Substitutions in an antibody Fv modelled against maleylacetoacetate isomerase

The target is maleylacetoacetate isomerase: MRLYSYWRSTTSYRVRIALHLKGLAYEPVPINLVEGAQKAPEYAALNPGQGVPTLVLDDGTILTQSMAILEWLEESYPDPALLPTDAAQRAKVRAAALTIAEDVHPVNNLRVIARLKSMGHSQEEAVSWMNDWMLRGFTAFEQLIAPGTAYCFGDTPSLADLCLVPQLYNAHRWGCDLSALARLTEIEALCLRHPAFAAARPENQPEAK

The starting Fv, with heavy (HC) and light (LC) chains each numbered sequentially: VH: EVKLVESEGGLVQPGSSMKFSCTASGFTFNDEDMAWVRQVPGKGLEWVANIDFLGLFMDYLDSLKSRFIISRDNAKNILYLQMSSLKSEDTATYYCARREWYMPLDYWGQGTTLTVSS VL: DIVMTQSQKFMSTSVGDRVSVTCKASQNILFMVAWYQQKPGQSPKALIYSAVIHQSGVPDRFTGSGSGTDFTLTINNVQSEDLAYFCQQALRRTVTFGGGTKLEIK

In silico complex, binder last:
């Protein structure tokens, strides 16, 4: 499998964690978003949304959208499981994951922040925007996850953990005050020591070196 | 191989201005955050300023923000530090450094010395 | 605003010893600490980040530990070239360093 990714991208980070957790080999293909490589005609043919990640399967099938890729990985390689078997419990895990993937990330990506700056908003206003949306999302997320478990929903990582950790990576970059969210930062610390999360970290990717 | 090379230092009088440059090679410069750190003799390390990879976000040590300006030229792979109204306490070795998200300053230049003397 | 304190400015040790360099943050900084080594006439080099994670190429004789406010860099098998160690908080976009700990090697 080939993963078209950008090392700083939180959405690419989600998919890298899943690939490592499931023990799947892949060829990383760097897409430099700063240089606009996602807009090149041959990349746009793979991913019309002009974003990362894109997963190309061995048979040539092209998957886009990090959440769709994660669902495909879970269906195709169900062990170790990222979702429980009960339909209602699966929906709860997805709801937590989607709080990050739908409510936080889209309003905090670099394109939105660049647009705010181009409209004349200050550095302080742009950072406040990012941190306000992240804090609202993390506060809701903390109330959606299982109480008292090592990871978000149990003793092993779930789809929710795969969305949380990359978003916390972004939160630290922008100095988001996580002091009221001790449960989430404890989960983050545990995940950072997990070999699959370690291998997926942005700074450990070849193009970051 | 990551390399960061600061411009030549110097001896200046109080009240003077000076500009350091740092030439970067061996990595994709416009994809990395950068920082300046100084080392005051006998006082250890002191962070001066950060700049993000696009040049949109800058942070400064509070005592320096009225006198020091960090900037970058992504086309030339150069980081700058513009220093004005220099004081004797600005005497230090100045390091250019690359910054990662979880910290650290993972690569440092060799340093360049500024002496501000009356 | 986050002050990093390395209470021991100097430590005497010998080649082959095990030493622990401590660093205390003025407030909870989670796991957000980095450690640096500086040899005479050289710039600092990153050793550890996120309290416990090795920078690329760092020997296993260096081990980071701690969380919250109390952090430790443990150096096993001290070498004749081990000289000064600094901690740094990484919680804020602004950066603060500890005052440093110099090993005096016999």
């Amino acid at each position: 499998m080939r993963l078209y990714s950008y090392w700083r991208s939180t959405t690419s980070y989600r998919v890298r964690i899943a690939l490592h957790l499931k023990g799947l080999a892949y060829e990383p293909v760097p897409i430099n978003l700063v240089e606009g490589a996602q807009k090149a005609p041959e990349y746009a043919a793979l991913n019309p949304g002009q974003g990362v990640p894109t997963l190309v399967l061995d048979d040539g099938t092209i998957l886009t959208q990090s959440m769709a890729i994660l669902e495909w990985l879970e269906e195709s390689y169900p062990d170790p499981a990222l979702l429980p078997t009960d339909a209602a419990q699966r929906a709860k895990v997805r709801a937590a994951a989607l709080t990050i993937a739908e409510d936080v990330h889209p309003v905090n990506n670099l394109r939105v922040i660049a647009r705010l700056k181009s409209m004349g908003h200050s550095q302080e206003e742009a950072v406040s925007w990012m941190n306000d949306w992240m804090l609202r999302g993390f506060t809701a997320f903390e109330q959606l996850i299982a109480p008292g478990t090592a990871y978000c929903f149990g003793d092993t990582p779930s789809l929710a953990d795969l969305c949380l950790v990359p978003q916390l990576y972004n939160a630290h970059r922008w100095g988001c005050d996580l002091s009221a969210l001790a449960r989430l930062t404890e989960i983050e610390a545990l995940c950072l020591r997990h070999p699959a999360f370690a291998a997926a970290r942005p700074e450990n990717q070849p193009e970051a070196k | 191989e990551v390399k960061l090379v600061e411009s030549e230092g110097g001896l200046v009088q109080p009240g003077s201005s000076m500009k350091f440059s740092c030439t970067a090679s061996g990595f994709t410069f416009n994809d990395e955050d950068m920082a300046w750190v100084r080392q005051v003799p006998g006082k250890g390390l002191e962070w001066v300023a950060n700049i993000d990879f696009l040049g949109l976000f800058m942070d400064y040590l509070d005592s320096l923000k009225s006198r020091f300006i960090i900037s970058r030229d992504n086309a030339k792979n150069i980081l700058y530090l513009q220093m004005s109204s220099l004081k004797s306490e600005d005497t230090a070795t100045y390091y250019c450094a690359r910054r990662e998200w979880y910290m650290p300053l993972d690569y440092w230049g060799q340093g360049t010395t500024l002496t501000v003397s009356s | 605003d986050i002050v990093m304190t390395q209470s021991q400015k100097f430590m005497s040790t010998s080649v082959g010893d095990r030493v622990s360099v401590t660093c205390k943050a003025s407030q909870n900084i989670l796991f957000m600490v980095a450690w640096y080594q500086q040899k005479p006439g050289q710039s600092p080099k990153a050793l550890i980040y996120s309290a416990v994670i090795h920078q690329s190429g760092v020997p296993d004789r260096f081990t980071g530990s701690g969380s919250g406010t109390d952090f430790t860099l443990t150096i096993n098998n001290v070498q004749s070239e081990d000289l000064a160690y600094f901690c740094q908080q990484a919680l804020r976009r602004t950066v603060t360093f500890g005052g440093g700990t110099k090993l005096e090697i016999k």

Every structure and binding outcome here comes from prediction, and none from measurement.

(1) HC Glu32 to Phe. In CDR-H1, the glutamate lies against target Trp7 and forms a salt bridge with Arg8. The substitution is favored by the calculation, and the variant becomes the incumbent. Phe32 keeps the Trp7 contact and reaches target Ala208, while HC Glu100 loses touch with Trp7. An aromatic ring beside the indole appears to be worth more than the exposed ion pair.

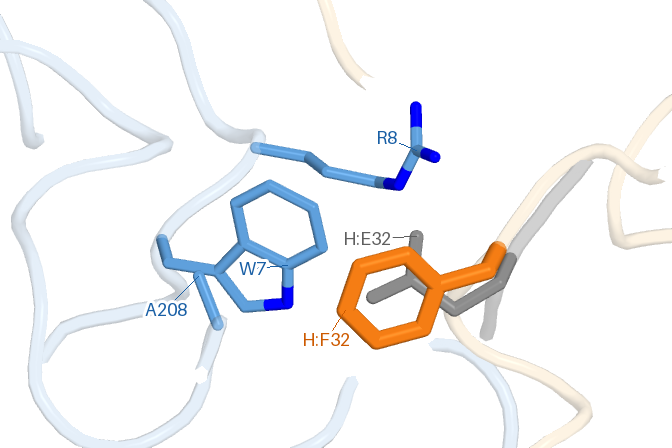
HC Glu32 to Phe near target Trp7, Arg8 and Ala208, with the old side chain gray, the new one orange and target residues blue. Throughout, dashed lines are the polar contacts of just the one model drawn; the discussion ignores those that don't recur across predictions.

(2) LC Tyr49 to Glu. This framework tyrosine rests on target Glu203 and hydrogen-bonds to it. The change is expected to reduce affinity greatly, and the incumbent stands. No reliable binding mode emerges. Glutamate probably both forfeits the ring's packing and sets one negative charge against another.

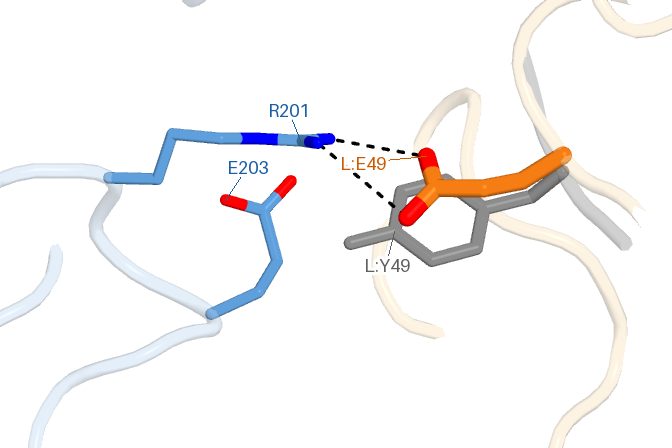
LC Tyr49 to Glu, with target Arg201 and Glu203.

(3) HC Leu54 to Val, HC Glu100 to Asp, LC Phe31 to Leu and LC Leu91 to Lys. On the target, Leu54 contacts Val34 and Leu110, Glu100 contacts Glu203, Phe31 covers Glu188, Ala189 and Leu192, and Leu91 grazes Gly175. The calculation strongly disfavors the set, which is dropped. The Fv cannot be placed with confidence. Shrinking two hydrophobic side chains may loosen the fit, but no single substitution can be blamed.

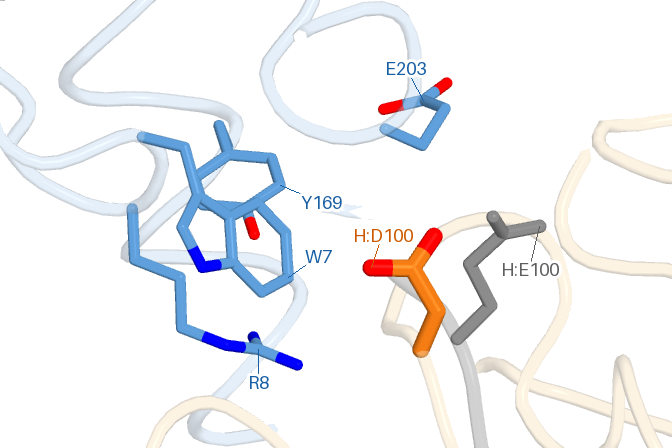
HC Glu100 to Asp, with target Trp7, Arg8, Tyr169 and Glu203.

(4) HC Phe53 to Trp, HC Leu54 to Arg, LC Tyr49 to Asp and LC Arg93 to Thr. The two CDR-H2 residues share target Val34 and Leu110, and Phe53 also meets Arg173. Tyr49 bonds to target Glu203, and Arg93 lies along target Trp174 and Gly175. A large reduction in affinity is expected, so none is retained. The binding mode is uncertain. An acid again replaces the partner of Glu203, and arginine brings charge to a nonpolar patch, though these possible costs cannot be separated.

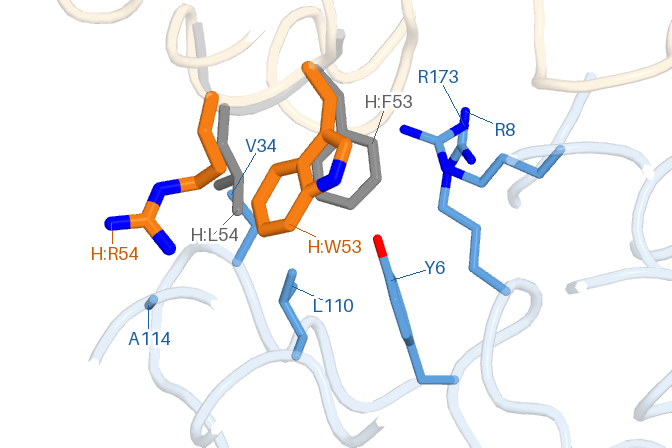
HC Phe53 to Trp and Leu54 to Arg, overlaid on the incumbent's pose near target Val34, Leu110 and Arg173.

(5) HC Phe57 to Asn. This CDR-H2 ring sits among target Ile113, Lys117, Gln123, Ala126, Val127, Met130 and Trp174. The variant is heavily disfavored by the calculation and is set aside. No dependable pose is found. A small polar amide presumably cannot fill this largely hydrophobic pocket, which suggests that the ring is an anchor.

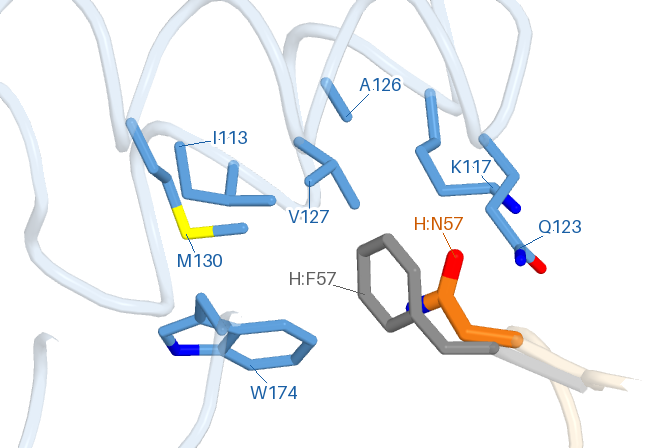
HC Phe57 to Asn, overlaid on the incumbent's pose among target Ile113, Val127, Met130 and Trp174.

(6) HC Phe32 to Tyr. The phenylalanine contacts target Trp7 and Ala208. Predicted affinity is essentially unchanged, and Phe32 stays. Tyrosine holds Trp7 but not Ala208. The ring against Trp7 seems to be what matters, with the hydroxyl offering no net benefit.

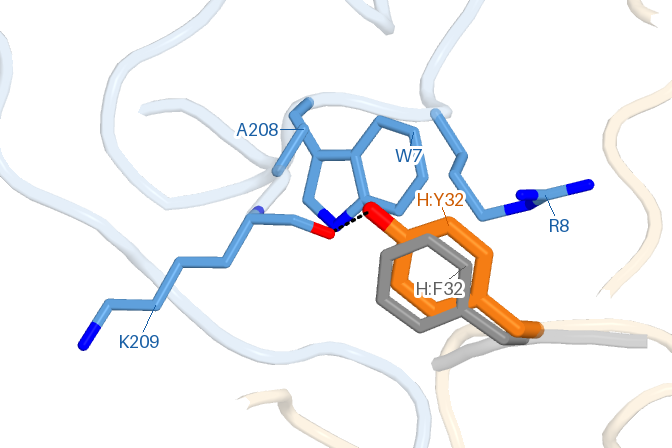
HC Phe32 to Tyr, with target Trp7, Arg8, Ala208 and Lys209.

(7) HC Phe57 to Thr. The ring occupies the target pocket that includes Ile113, Val127 and Trp174. This substitution is expected to reduce affinity sharply, and the incumbent is kept. As with asparagine, the model settles on no clear pose. Threonine has a methyl group but is probably too short and polar to replace the ring.

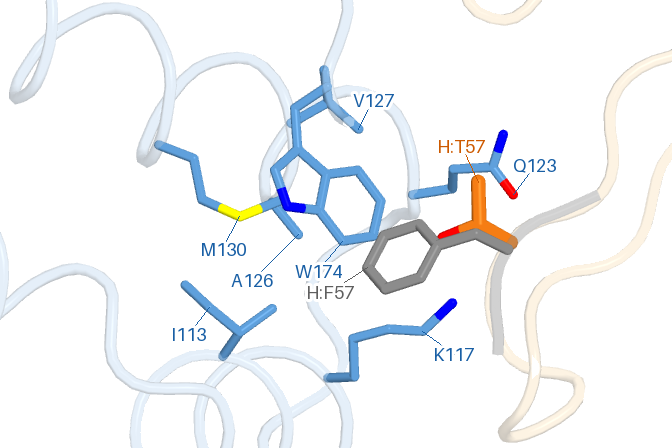
HC Phe57 to Thr, overlaid on the incumbent's pose among target Ile113, Val127, Met130 and Trp174.

(8) LC Val52 to Phe. The valine, in CDR-L2, has no consistent contact with the target. The change is expected to enhance affinity and is carried forward. Phe52 lies on target Ala189, Leu192 and Arg193, apparently covering helix surface that valine cannot reach. Elsewhere, HC Asp52 gains a salt bridge to target Arg173. HC Tyr102 exchanges its hydrogen bond to target Glu188 for one to Tyr13 and also meets Arg201, so a slight resettling of the Fv may contribute.

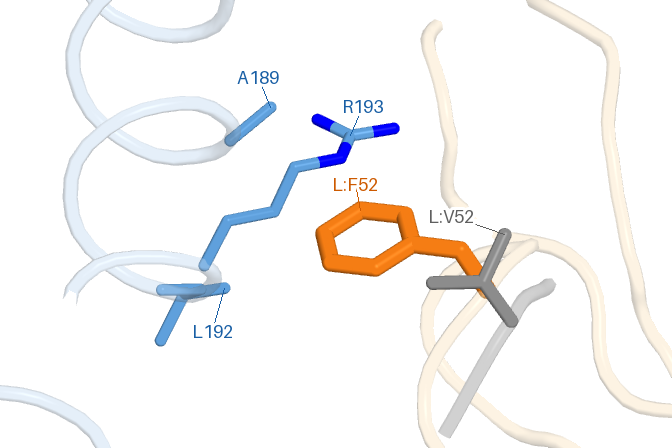
LC Val52 to Phe, with target Ala189, Leu192 and Arg193.

(9) HC Asp31 to Glu. This CDR-H1 aspartate hydrogen-bonds to target Tyr6, Trp7 and Asn32, nestles against both rings, and bonds through its backbone to Arg8. The calculation disfavors the variant, and Asp31 remains. Glutamate keeps most of these interactions but loses the bond to Tyr6. HC Tyr102 also loses its bond to target Tyr13, while HC Glu100 regains Trp7. With the charge unchanged, the extra methylene probably spoils the hydrogen-bond geometry.

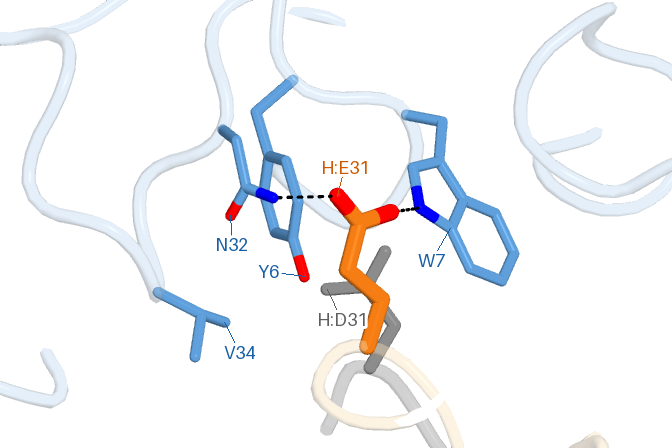
HC Asp31 to Glu, with target Tyr6, Trp7, Asn32 and Val34.

(10) LC Leu30 to Arg, LC Met32 to Glu, LC Phe52 to Tyr and LC Ile53 to Leu. On the target, Leu30 touches Leu178 and Thr185, Met32 touches His172, Phe52 covers Ala189, Leu192 and Arg193, and Ile53 meets Leu192 and Arg201. The combination is strongly disfavored by the calculation and is discarded. The Fv shifts, and none of the new residues keeps a stable contact. HC Asp31 also loses its hydrogen bonds to target Tyr6 and Trp7. Adding charges to a nonpolar LC face is a plausible cause, although no substitution is isolated.

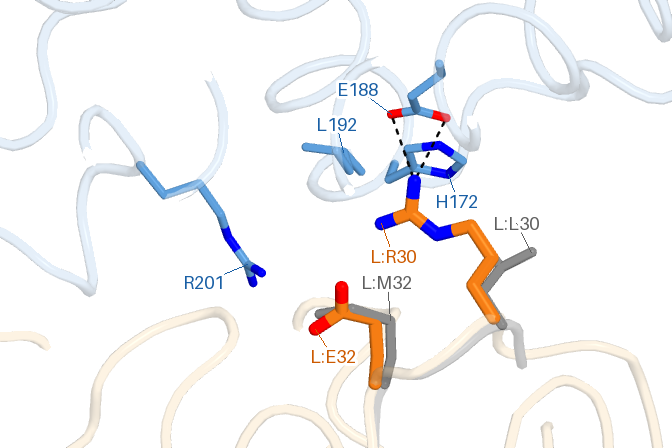
LC Leu30 to Arg and Met32 to Glu near target His172, Glu188 and Leu192, with the incumbent overlaid on the variant's pose.

(11) HC Phe57 to Pro, HC Met58 to Ala, HC Tyr102 to His and LC Phe52 to Trp. Phe57 fills its pocket, and the Met58 backbone bonds to target Gln123. Tyr102, in CDR-H3, bonds to target Tyr13 amid Tyr169, His172, Leu192 and Arg201, while Phe52 covers target Ala189, Leu192 and Arg193. Affinity is expected to fall steeply, leaving the incumbent in place. In a shifted pose, Pro57 and Ala58 disengage, His102 keeps only His172, and Trp52 keeps only Arg193. Losing the Phe57 ring could suffice, given variants 5 and 7, but the other changes may add to the cost.

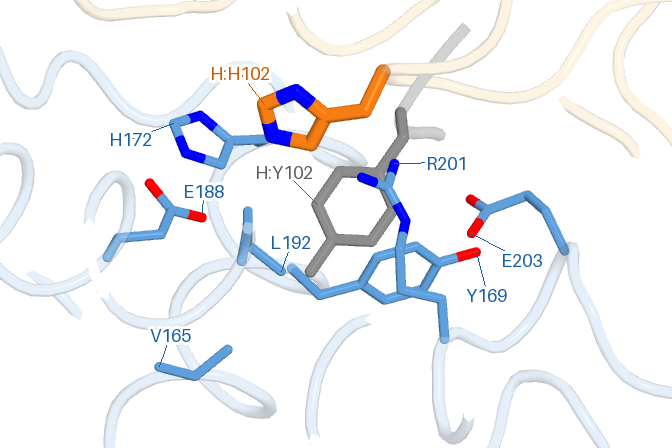
HC Tyr102 to His, with target Tyr169, His172, Leu192 and Arg201.

(12) HC Phe32 to Leu, HC Phe53 to Leu, HC Leu54 to Ile and LC Leu30 to Tyr. On the target, Phe32 contacts Trp7, Phe53 contacts Val34 and Arg173, Leu54 contacts Leu110, and Leu30 contacts Leu178 and Thr185. The calculation disfavors this variant by a wide margin, and it is not adopted. The Fv docks differently: Leu32 has no lasting partner, Leu53 and Ile54 move to the region around target Arg193, and Tyr30 lands on target Val34. Hydrophobic character alone seems insufficient to preserve the original fit when several shapes change together.

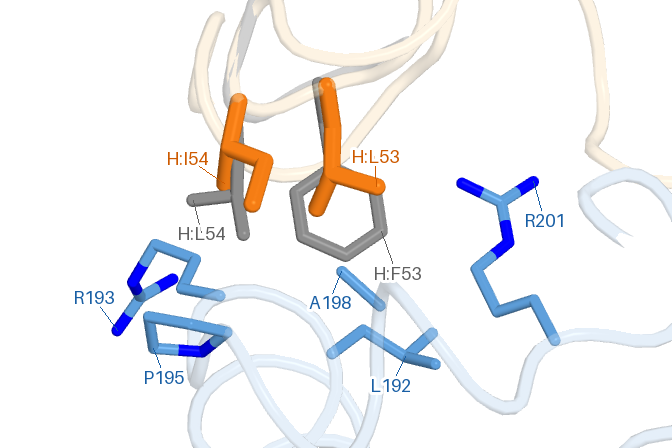
HC Phe53 to Leu and Leu54 to Ile near target Leu192, Arg193, Ala198 and Arg201, with the incumbent overlaid on the variant's pose.

(13) HC Phe53 to Val, HC Leu54 to Phe, HC Leu56 to Gly and HC Phe57 to His. In CDR-H2, Phe53 meets target Val34 and Arg173, Leu54 meets Leu110, Leu56 brushes Lys117 and Gln123, and Phe57 occupies the pocket by Trp174. Much lower affinity is expected, and the incumbent holds. The model yields no trustworthy placement. Histidine may be too small and polar for the pocket, but its effect is confounded with the neighboring changes.

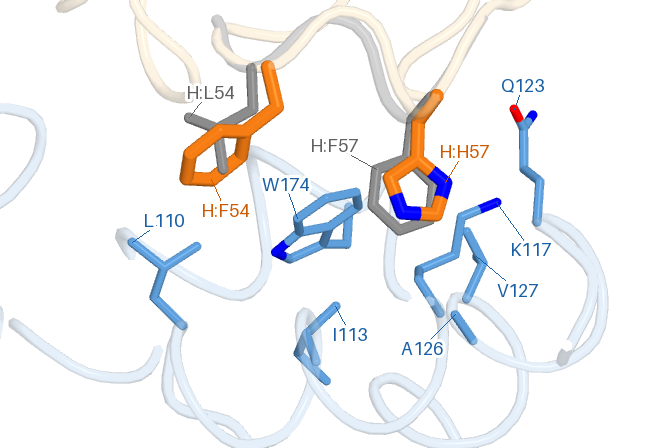
HC Phe57 to His and Leu54 to Phe, overlaid on the incumbent's pose near target Leu110, Ile113, Val127 and Trp174.

(14) HC Asn30 to Leu. The asparagine, in CDR-H1, touches target Val34. The calculation is about neutral toward the change, so Asn30 is retained. The new leucine contacts target Val34 and Glu35, and LC Leu30 picks up target Ser179. These additions bring no clear gain, perhaps because they lie at the rim of the interface.

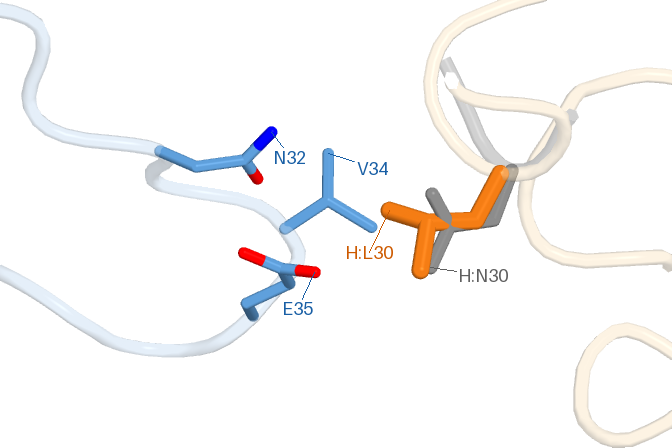
HC Asn30 to Leu, with target Asn32, Val34 and Glu35.

(15) LC Phe52 to Ser. The ring rests on target Ala189, Leu192 and Arg193. The substitution is expected to reduce affinity greatly and is not kept. Serine makes no persistent contact. The HC Asp52 salt bridge to target Arg173 disappears, as do the contacts of HC Tyr102 with target Tyr13 and Arg201. These arrived with Phe52, which supports the idea that its ring helps seat the HC as well.

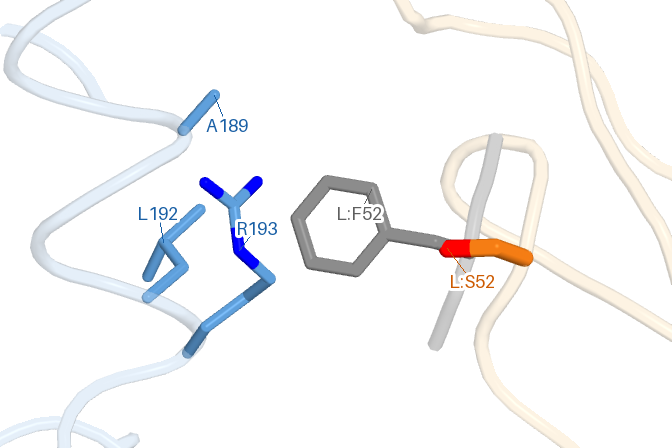
LC Phe52 to Ser, with target Ala189, Leu192 and Arg193.

(16) HC Gly26 to Phe, HC Phe32 to Trp, HC Glu100 to Asp and LC Arg92 to Asn. Gly26 grazes target Lys209, and Phe32 contacts target Trp7. Glu100 bonds to target Tyr169 but lies against the like-charged Glu203, and Arg92 forms a salt bridge with target Asp177. The set is favored by the calculation and becomes the incumbent. Trp32 spans Trp7 and Ala208. Asp100 gains a salt bridge to target Arg8 and keeps its Tyr169 bond, though it remains near Glu203. Phe26 still only skims Lys209, Asn92 gives up the salt bridge and merely brushes target Gly175, and HC Leu56 now lies against target Lys117. The larger ring and new ion pair are plausible contributors, but neither is isolated, and Asp100 also appears in the disfavored variant 3.

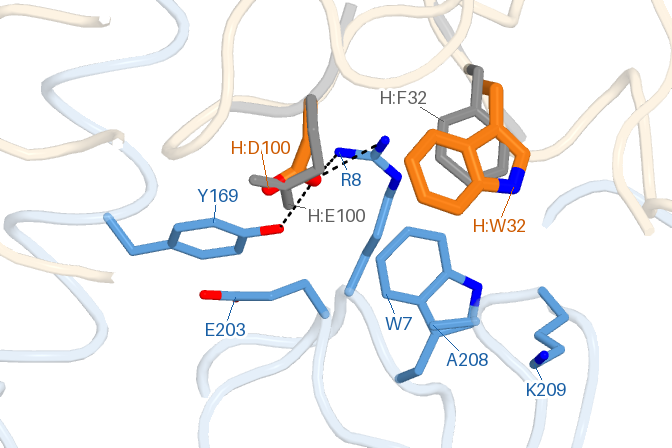
HC Glu100 to Asp and Phe32 to Trp, with target Trp7, Arg8, Tyr169, Glu203 and Ala208.

Variant 16 is the best design overall, with a confidently modelled interface and an expected affinity far above that of the starting Fv. It carries HC Gly26 to Phe, Glu32 to Trp and Glu100 to Asp, together with LC Val52 to Phe and Arg92 to Asn.

Its sequence is: VH: EVKLVESEGGLVQPGSSMKFSCTASFFTFNDWDMAWVRQVPGKGLEWVANIDFLGLFMDYLDSLKSRFIISRDNAKNILYLQMSSLKSEDTATYYCARRDWYMPLDYWGQGTTLTVSS VL: DIVMTQSQKFMSTSVGDRVSVTCKASQNILFMVAWYQQKPGQSPKALIYSAFIHQSGVPDRFTGSGSGTDFTLTINNVQSEDLAYFCQQALNRTVTFGGGTKLEIK

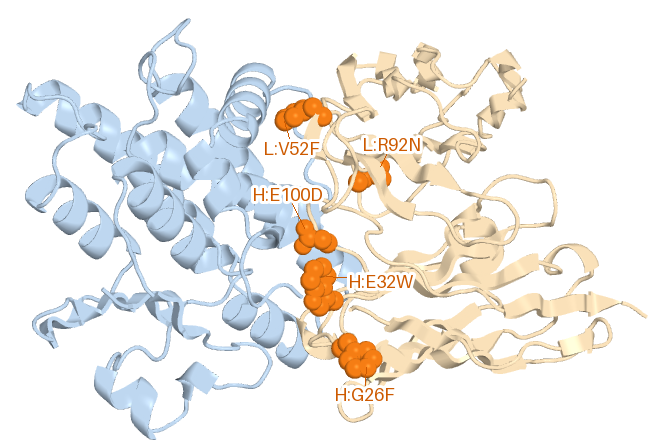
The final complex, with the target pale blue, the Fv pale orange and side chains that differ from the start as orange spheres.

Against this target, the predictions favor aromatic side chains at several separate sites. The clearest cases are HC Phe57 in the pocket by target Ile113, Val127 and Trp174, LC Phe52 on target Ala189, Leu192 and Arg193, LC Tyr49 against target Glu203, and a ring at HC position 32 beside target Trp7. Among polar contacts, they favor the short HC Asp31 at target Tyr6, Trp7 and Asn32. The best model also pairs HC Asp52 and Asp100 with target Arg173 and Arg8, and uses HC Phe53, Leu54, Trp101 and Tyr102 and LC Leu30 to Met32 for packing, though none of these is tested alone. Extra hydrophobic contact at HC position 30 brings no predicted benefit. The predictions argue against small polar residues at HC position 57 or LC position 52, an acid at LC position 49, a longer acid at HC position 31, and reshaping several central packing residues at once.